# Substitutions in a minibinder against a bacterial 2Fe-2S ferredoxin-type protein

The starting design is a helical minibinder of 93 residues, modelled against a bacterial 2Fe-2S ferredoxin-type domain-containing protein.

Target sequence: MIKVTYRSADGAEQAVAVEPGMSVMEVAMLQNVDGIVAECGGGCSCATCHVFVDDQWYDSFDAPADEESSMLEFLDGVQPTSRLSCQLLLRPDHDGLSLRTPHTQG

Starting design: SNYENIMMFAALFAKKVGERAGISKEEYKRILKRNAAKYKGFLRGLMRDLVKLAGKEIARKALEEMYRATKNERRRREARRIFEKVFEEVVND

The predicted pose of the binder on its target:
Amino acid sequence: MIKVTYRSADGAEQAVAVEPGMSVMEVAMLQNVDGIVAECGGGCSCATCHVFVDDQWYDSFDAPADEESSMLEFLDGVQPTSRLSCQLLLRPDHDGLSLRTPHTQG
Amino acid sequence: SNYENIMMFAALFAKKVGERAGISKEEYKRILKRNAAKYKGFLRGLMRDLVKLAGKEIARKALEEMYRATKNERRRREARRIFEKVFEEVVND
């Protein structure tokens, strides 16, 4: 089990414990994490689940593939720590991972 | 998740079309947003719009570039399976 913390733009936190192997997005959907599910799950207008990976965790994930980078270029509000949560595969060394959701998607 | 993968590949495809056709980033982003709002038929509509704008030869080359840029073999096979089917339907329509 690893602990993953999702922080909304409003400052709300939701910590979940999960087994490694799922993506950040899959965990958020299963646990009904606010900010990810609400922004992407029903509307399709956000296209993907855009998150900001805390600086200390960013390099723990594989670099984004070209298709991810191209989609990130399309989004508003992109920052250097921006990733698409569906591309962030959780490993055992991600225990304590912290992420933030953007205030707006798209 | 399957829809999200399609969106990411579609963004890469549109970028490659734009680069080859000399289409501004703002213009191909507008085309992406217009078709994303359709929800159903997103990929078909996107391909139809890009083929109409840039022509089928440029779109074909952009599609091949997208496949080459996709380094993961499994993802490349999936993108090829989905995008080839829709592209052939659009150009033969």
């Amino acid at each position: 089990m690893i602990k993953v913390t999702y922080r909304s733009a409003d400052g709300a936190e939701q910590a979940v414990a999960v087994e490694p192997g799922m993506s950040v997005m899959e965990v958020a959907m299963l646990q009904n994490v606010d900010g990810i599910v609400a922004e992407c799950g029903g509307g399709c207008s956000c296209a993907t689940c855009h998150v900001f990976v805390d600086d200390q965790w960013y390099d723990s994930f594989d670099a984004p593939a070209d298709e991810e980078s191209s989609m990130l270029e399309f989004l508003d509000g992109v920052q250097p720590t921006s990733r698409l949560s569906c591309q962030l595969l959780l490993r055992p060394d991600h225990d304590g991972l912290s992420l933030r959701t953007p205030h707006t998607q798209g | 998740s399957n829809y999200e993968n399609i969106m990411m590949f579609a963004a890469l495809f549109a970028k490659k079309v734009g680069e080859r056709a000399g289409i501004s980033k703002e213009e191909y982003k507008r085309i992406l947003k217009r078709n994303a709002a359709k929800y159903k038929g997103f990929l078909r509509g996107l391909m139809r719009d890009l083929v109409k704008l840039a022509g089928k030869e440029i779109a074909r080359k952009a599609l091949e570039e997208m496949y080459r840029a996709t380094k993961n073999e499994r993802r490349r096979r999936e993108a090829r399976r989905i995008f080839e089917k829709v592209f052939e339907e659009v150009v033969n329509d």

Binder helix 1 supplies most of the interface. Its Y3, E4 and M7 meet target C44, M25 and A47, respectively, while M8, A11 and L12 lie along the target helix that includes E67, S70 and M71. From binder helix 2, K29, L32 and K33 gather around target F74. Salt bridges join binder K15 to target E73 and binder R75 to target E67.

All structures and effects are computed, and none is confirmed by experiment. Each variant is built on and compared with the reference, the best design up to that point.

## Variant 1: M8N

M8N gives a predicted loss. In the reference, this helix 1 methionine nestles among target E67, E68, M71, L84 and Q87. With asparagine, the binder cannot be placed reliably. A short polar side chain is probably a poor partner for the nonpolar M71 and L84.

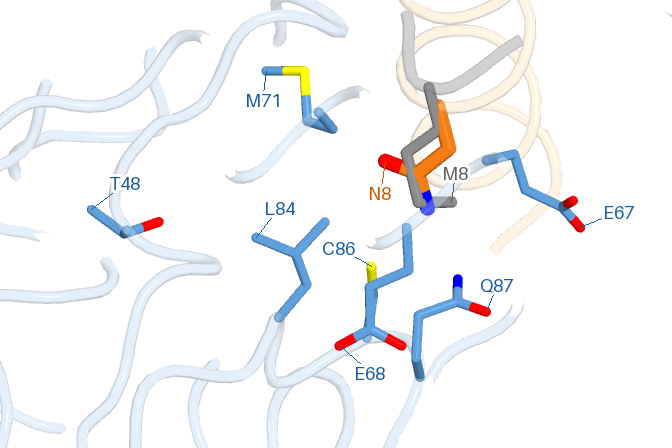
M8N, with the old side chain in gray, the new one in orange and target residues including E67, M71 and L84 in blue. The close-ups each come from a single predicted structure, whose polar contacts are dashed; some don't hold up in repeat predictions, and the text doesn't count them.

## Variant 2: E4M

E4M brings a predicted gain and becomes the reference. The helix 1 glutamate rests against target M25, whereas methionine reaches C49 and C86, whose sulfur-bearing side chains plausibly suit an uncharged neighbor. Binder A11 and Y28 also pick up contact with target F74, and K33 gives it up.

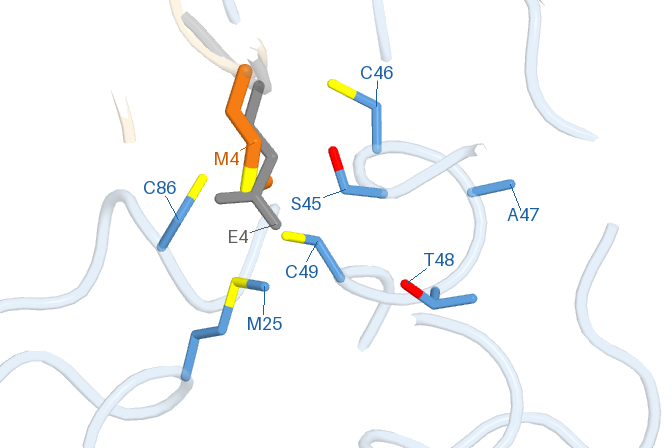
E4M beside target M25, C49 and C86.

## Variant 3: T70R

The result for T70R is a predicted loss. This loop threonine only grazes target E67, and arginine finds no lasting partner. Binder R75 loses its salt bridge to E67, perhaps because the added positive side chain displaces it.

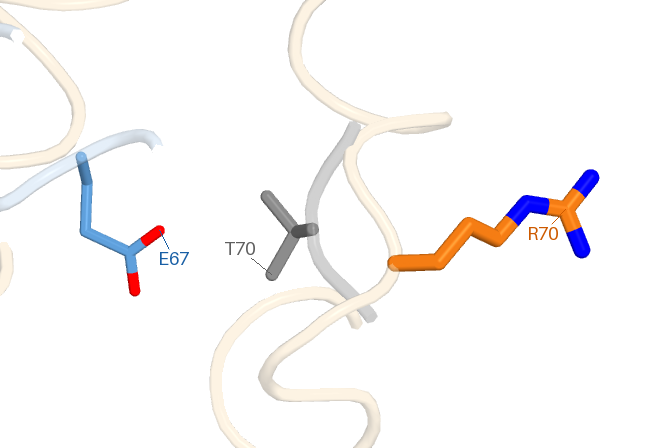
T70R near target E67.

## Variant 4: L12K

A large predicted loss follows L12K. The helix 1 leucine lies against target D66, E67 and S70, and the lysine variant has no dependable docking arrangement. Despite the surrounding acids, this site appears to need leucine's nonpolar shape more than a complementary charge.

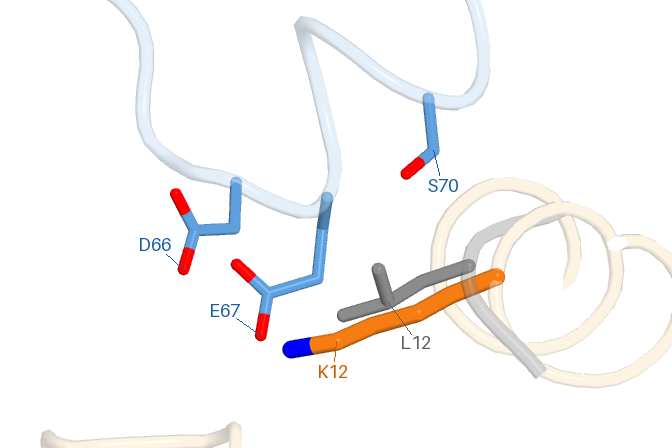
L12K with target D66, E67 and S70.

## Variant 5: M4P and K29M

Together, M4P and K29M produce a predicted loss. In the reference, binder M4 touches target C49 and C86, while K29 on helix 2 leans on F74 and hydrogen bonds to its backbone. The variant's placement is uncertain. Proline lacks methionine's reach and could distort helix 1, but the pair does not isolate either substitution.

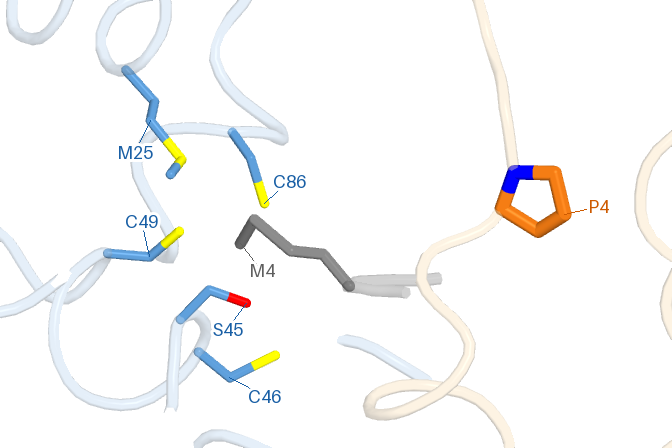
M4P, with the variant overlaid on the earlier design's pose, near target M25, C49 and C86.

## Variant 6: K29L

K29L leaves the prediction about level, and the reference keeps lysine. Leucine still meets target F74 but cannot make the hydrogen bond to its backbone, which suggests that bond is dispensable. Around F74, binder K33 regains contact as A11 and Y28 lose it.

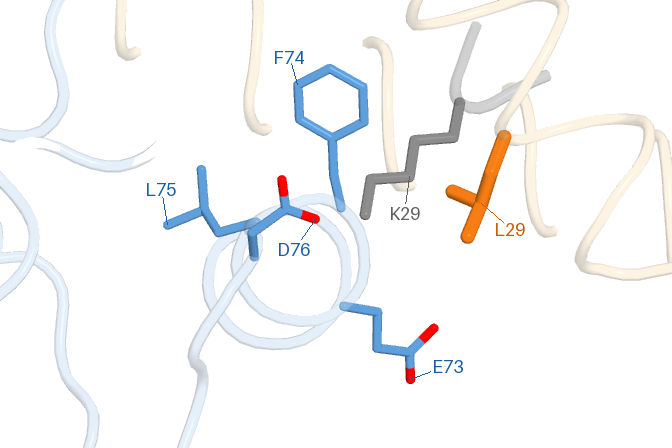
K29L alongside target E73, F74, L75 and D76.

## Variant 7: L12V and T70S

Combining L12V with T70S causes a large predicted loss. No reliable complex emerges to show what replaces the contacts of binder L12 with target D66, E67 and S70. Valine is shorter and less suited to a helix, and binder T70 only brushes E67, so L12V is the likelier cause, though neither is tested alone.

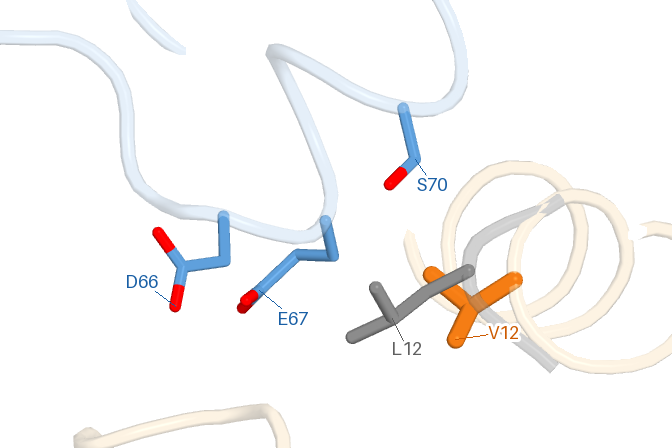
L12V next to target D66, E67 and S70.

## Variant 8: F9K

F9K comes out as a predicted loss. On helix 1, the ring's contact with target E67 becomes a lysine salt bridge, but binder R75 loses its own bridge to that glutamate. The two positive groups may compete for one partner. Binder A11 and Y28 also leave target F74, while K33 returns to it.

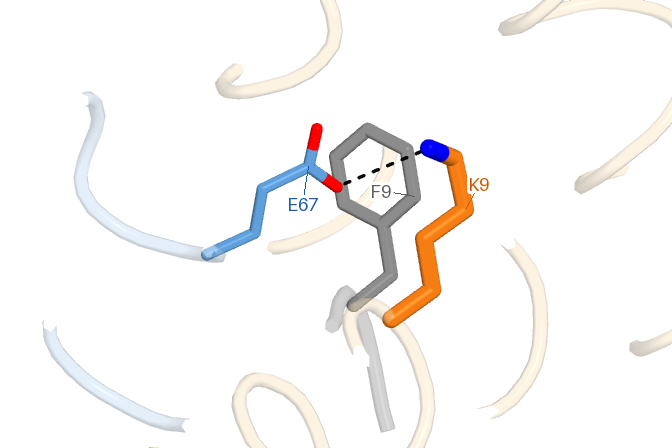
F9K and target E67.

## Variant 9: A11V

With A11V, the design takes a predicted loss. Valine touches the same target S70, M71 and F74 as alanine, but the binder shifts. Its Y3, N5 and M7 find new contacts, while M4 parts from target C49 and Y28 from F74. This face of helix 1 seems to sit too close to accept a branched side chain without moving.

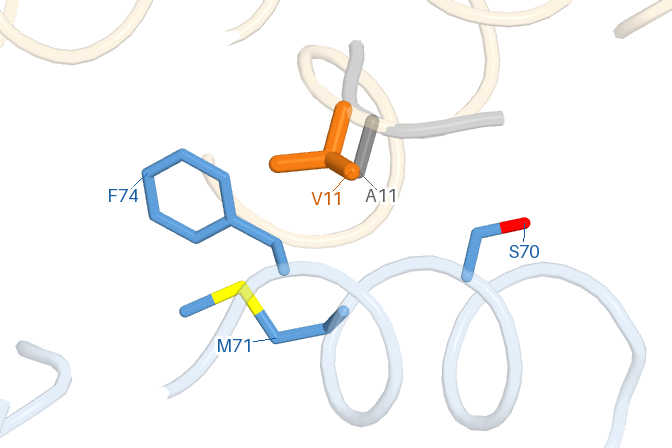
A11V among target S70, M71 and F74.

## Variant 10: K29I

K29I makes no appreciable predicted difference and is not carried forward. Like leucine, isoleucine preserves the contact with target F74 and drops the backbone hydrogen bond. The useful part of lysine here may be its hydrocarbon stem.

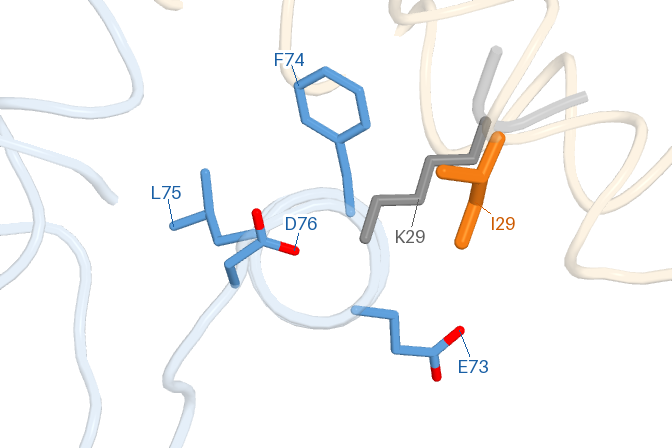
K29I with the target stretch from E73 to D76.

## Variant 11: Y39F

The prediction is essentially unchanged by Y39F, so tyrosine stays. Although this loop residue touches target C44 in the starting design, it has no persistent contact in the current reference or the variant. Its hydroxyl appears to add little to the interface.

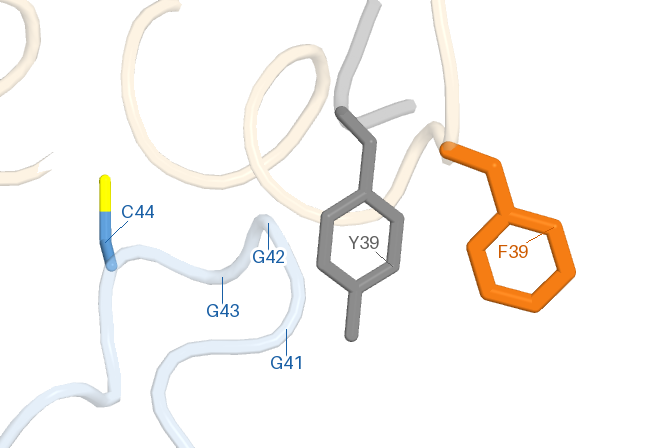
Y39F near target G41, G42, G43 and C44.

## Variant 12: M8L

M8L leads to a large predicted loss. Methionine spans the site formed by target E67, E68, M71, L84 and Q87, whereas the leucine variant settles into no trustworthy position. Nonpolar character alone seems insufficient, and the site probably calls for a long, flexible chain without leucine's early branch.

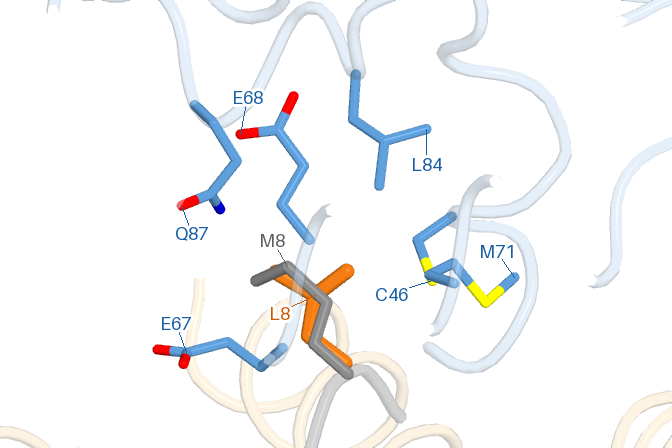
M8L with target E67, E68, M71, L84 and Q87.

## Variant 13: E65D

E65D yields a predicted gain and is carried forward. Neither acid at this helix 4 position holds a contact with the target. Elsewhere, binder K33 meets target F74 while A11 and Y28 withdraw, but the same exchange accompanies K29L without benefit. The contacts do not explain this result.

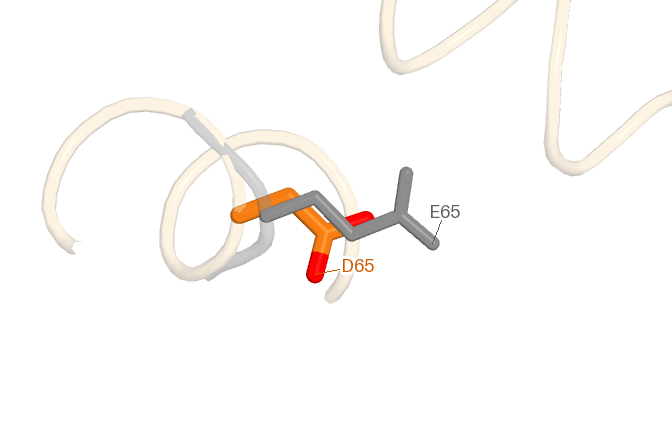
E65D, with no target residue close enough to be drawn.

## Variant 14: L12R and K15E

The pair L12R and K15E shows a large predicted loss. It removes the leucine lying on target D66, E67 and S70 along with the lysine paired with E73, and the binding geometry becomes uncertain. Arginine may fit as poorly as lysine at position 12, and binder E15 may repel target E73. Their shares cannot be separated.

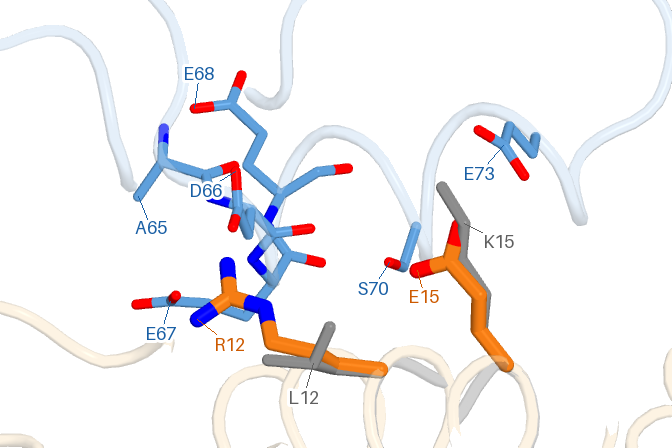
L12R and K15E, with the variant superimposed on the earlier design's pose, near target D66, E67, S70 and E73.

## Variant 15: K15R

K15R is predicted to be roughly neutral, and the reference stands. This helix 1 position trades a salt bridge with target E73 for a hydrogen bond to S70, and binder M4 adds a contact with target A47. One polar interaction may compensate for the other.

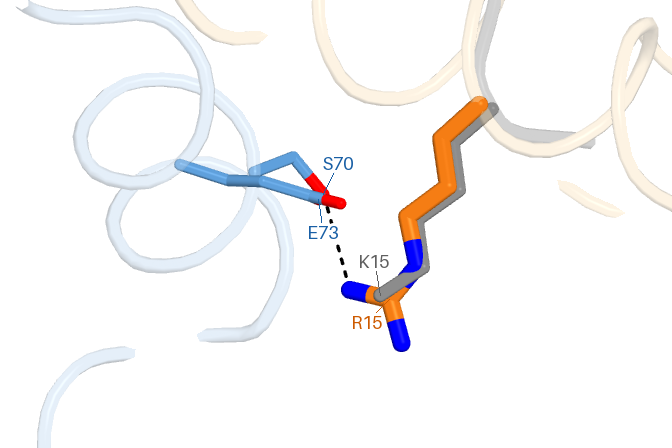
K15R beside target S70 and E73.

## Variant 16: Y28L and L32F

Y28L with L32F delivers a predicted gain, and both enter the reference. On helix 2, Y28 only skims target E73, whereas L28 rests on F74. Binder F32 keeps the old leucine's contact with F74 and extends to M71. Binder A11 and A14 also close on F74, and M4 touches C86, while K33 leaves F74 and K29 loses a hydrogen bond to the E73 backbone. Fuller nonpolar cover of M71 and F74 plausibly explains the gain, which belongs to the pair.

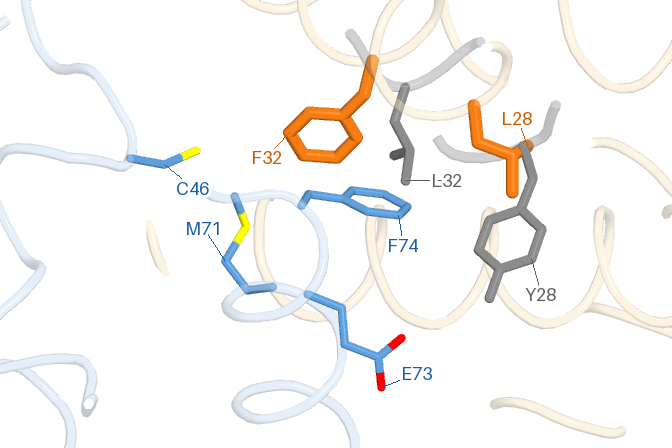
Y28L and L32F with target M71, E73 and F74.

## Variant 17: M8R

M8R registers a predicted loss. Arginine retains methionine's contacts with target E67, E68, M71, L84 and Q87, and binder M4 gains one with C44. Its long stem evidently fits, but placing a charged tip near M71 and L84 may carry a cost.

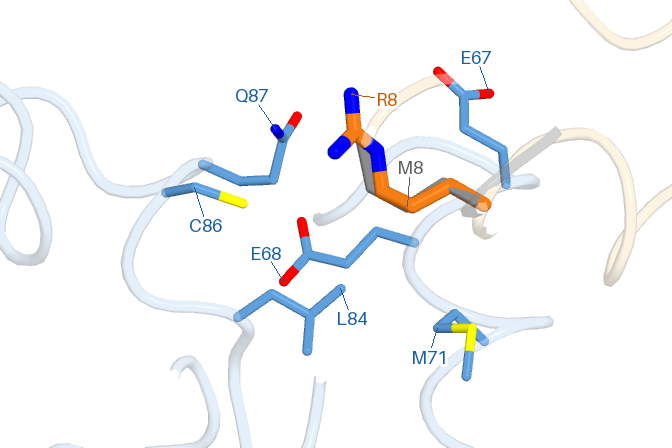
M8R amid target E67, E68, M71, L84 and Q87.

## Variant 18: R75K

R75K leaves the predicted outcome about where it is, so arginine remains. This helix 5 position exchanges its salt bridge with target E67 for a hydrogen bond to Q87. The bridge appears replaceable when another polar contact takes over.

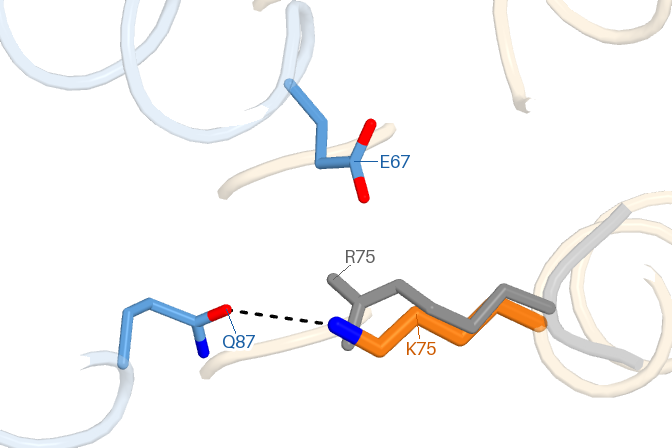
R75K near target E67 and Q87.

## Variant 19: F9N

A predicted gain comes with F9N, which joins the reference. Phenylalanine presses on target E67, while asparagine hardly reaches it. Binder R75 now lies against E67 and hydrogen bonds to Q87, and Y3 meets target C44. A smaller, neutral residue may give R75 room without competing for E67 as lysine seems to.

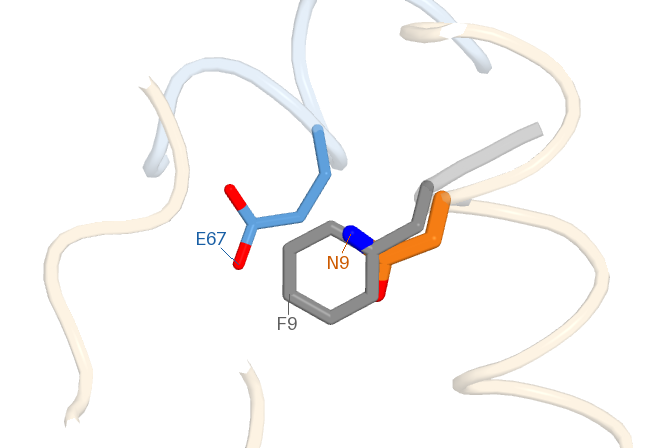
F9N beside target E67.

## The final design

The best design carries E4M, F9N, Y28L, L32F and E65D, which together give a large predicted gain over the start and a confidently modelled interface.

Final sequence: SNYMNIMMNAALFAKKVGERAGISKEELKRIFKRNAAKYKGFLRGLMRDLVKLAGKEIARKALEDMYRATKNERRRREARRIFEKVFEEVVND

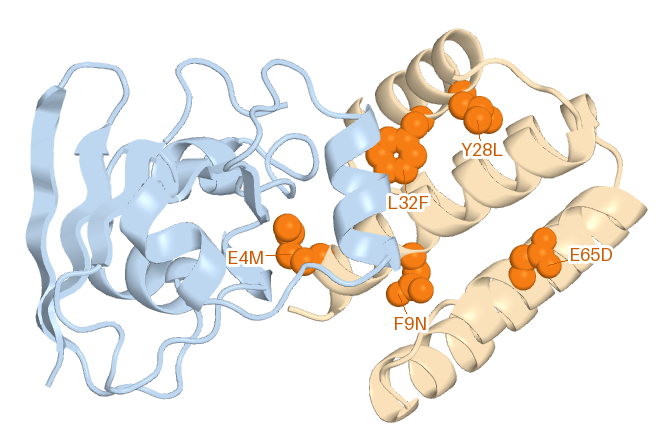
The whole final complex, with the target in pale blue, the binder in pale orange and side chains that differ from the start as orange spheres.

## What this target wants from a binder

The predictions favor a closely fitted nonpolar face on binder helix 1, even though the target site is rich in acids. Methionine is preferred at position 4, against target M25, C49 and C86, and at position 8, beside M71 and L84. Leucine suits position 12, along target D66, E67 and S70, and alanine suits the tight space at position 11. On helix 2, the favored pair is L28 and F32, which together cover target F74 and M71.

Around this core, the predictions allow more freedom. Binder position 29 accepts lysine, leucine or isoleucine against target F74, although in the final model both K29 and K33 form salt bridges with target D76. Positions 15 and 75 accept lysine or arginine, and position 9 does best with the small, neutral asparagine.

The predictions argue against shortening, branching or charging M8, enlarging A11, or putting a charge at position 12. They also disfavor extra positive residues at binder positions 9 and 70, where each one tried costs R75 its salt bridge to target E67.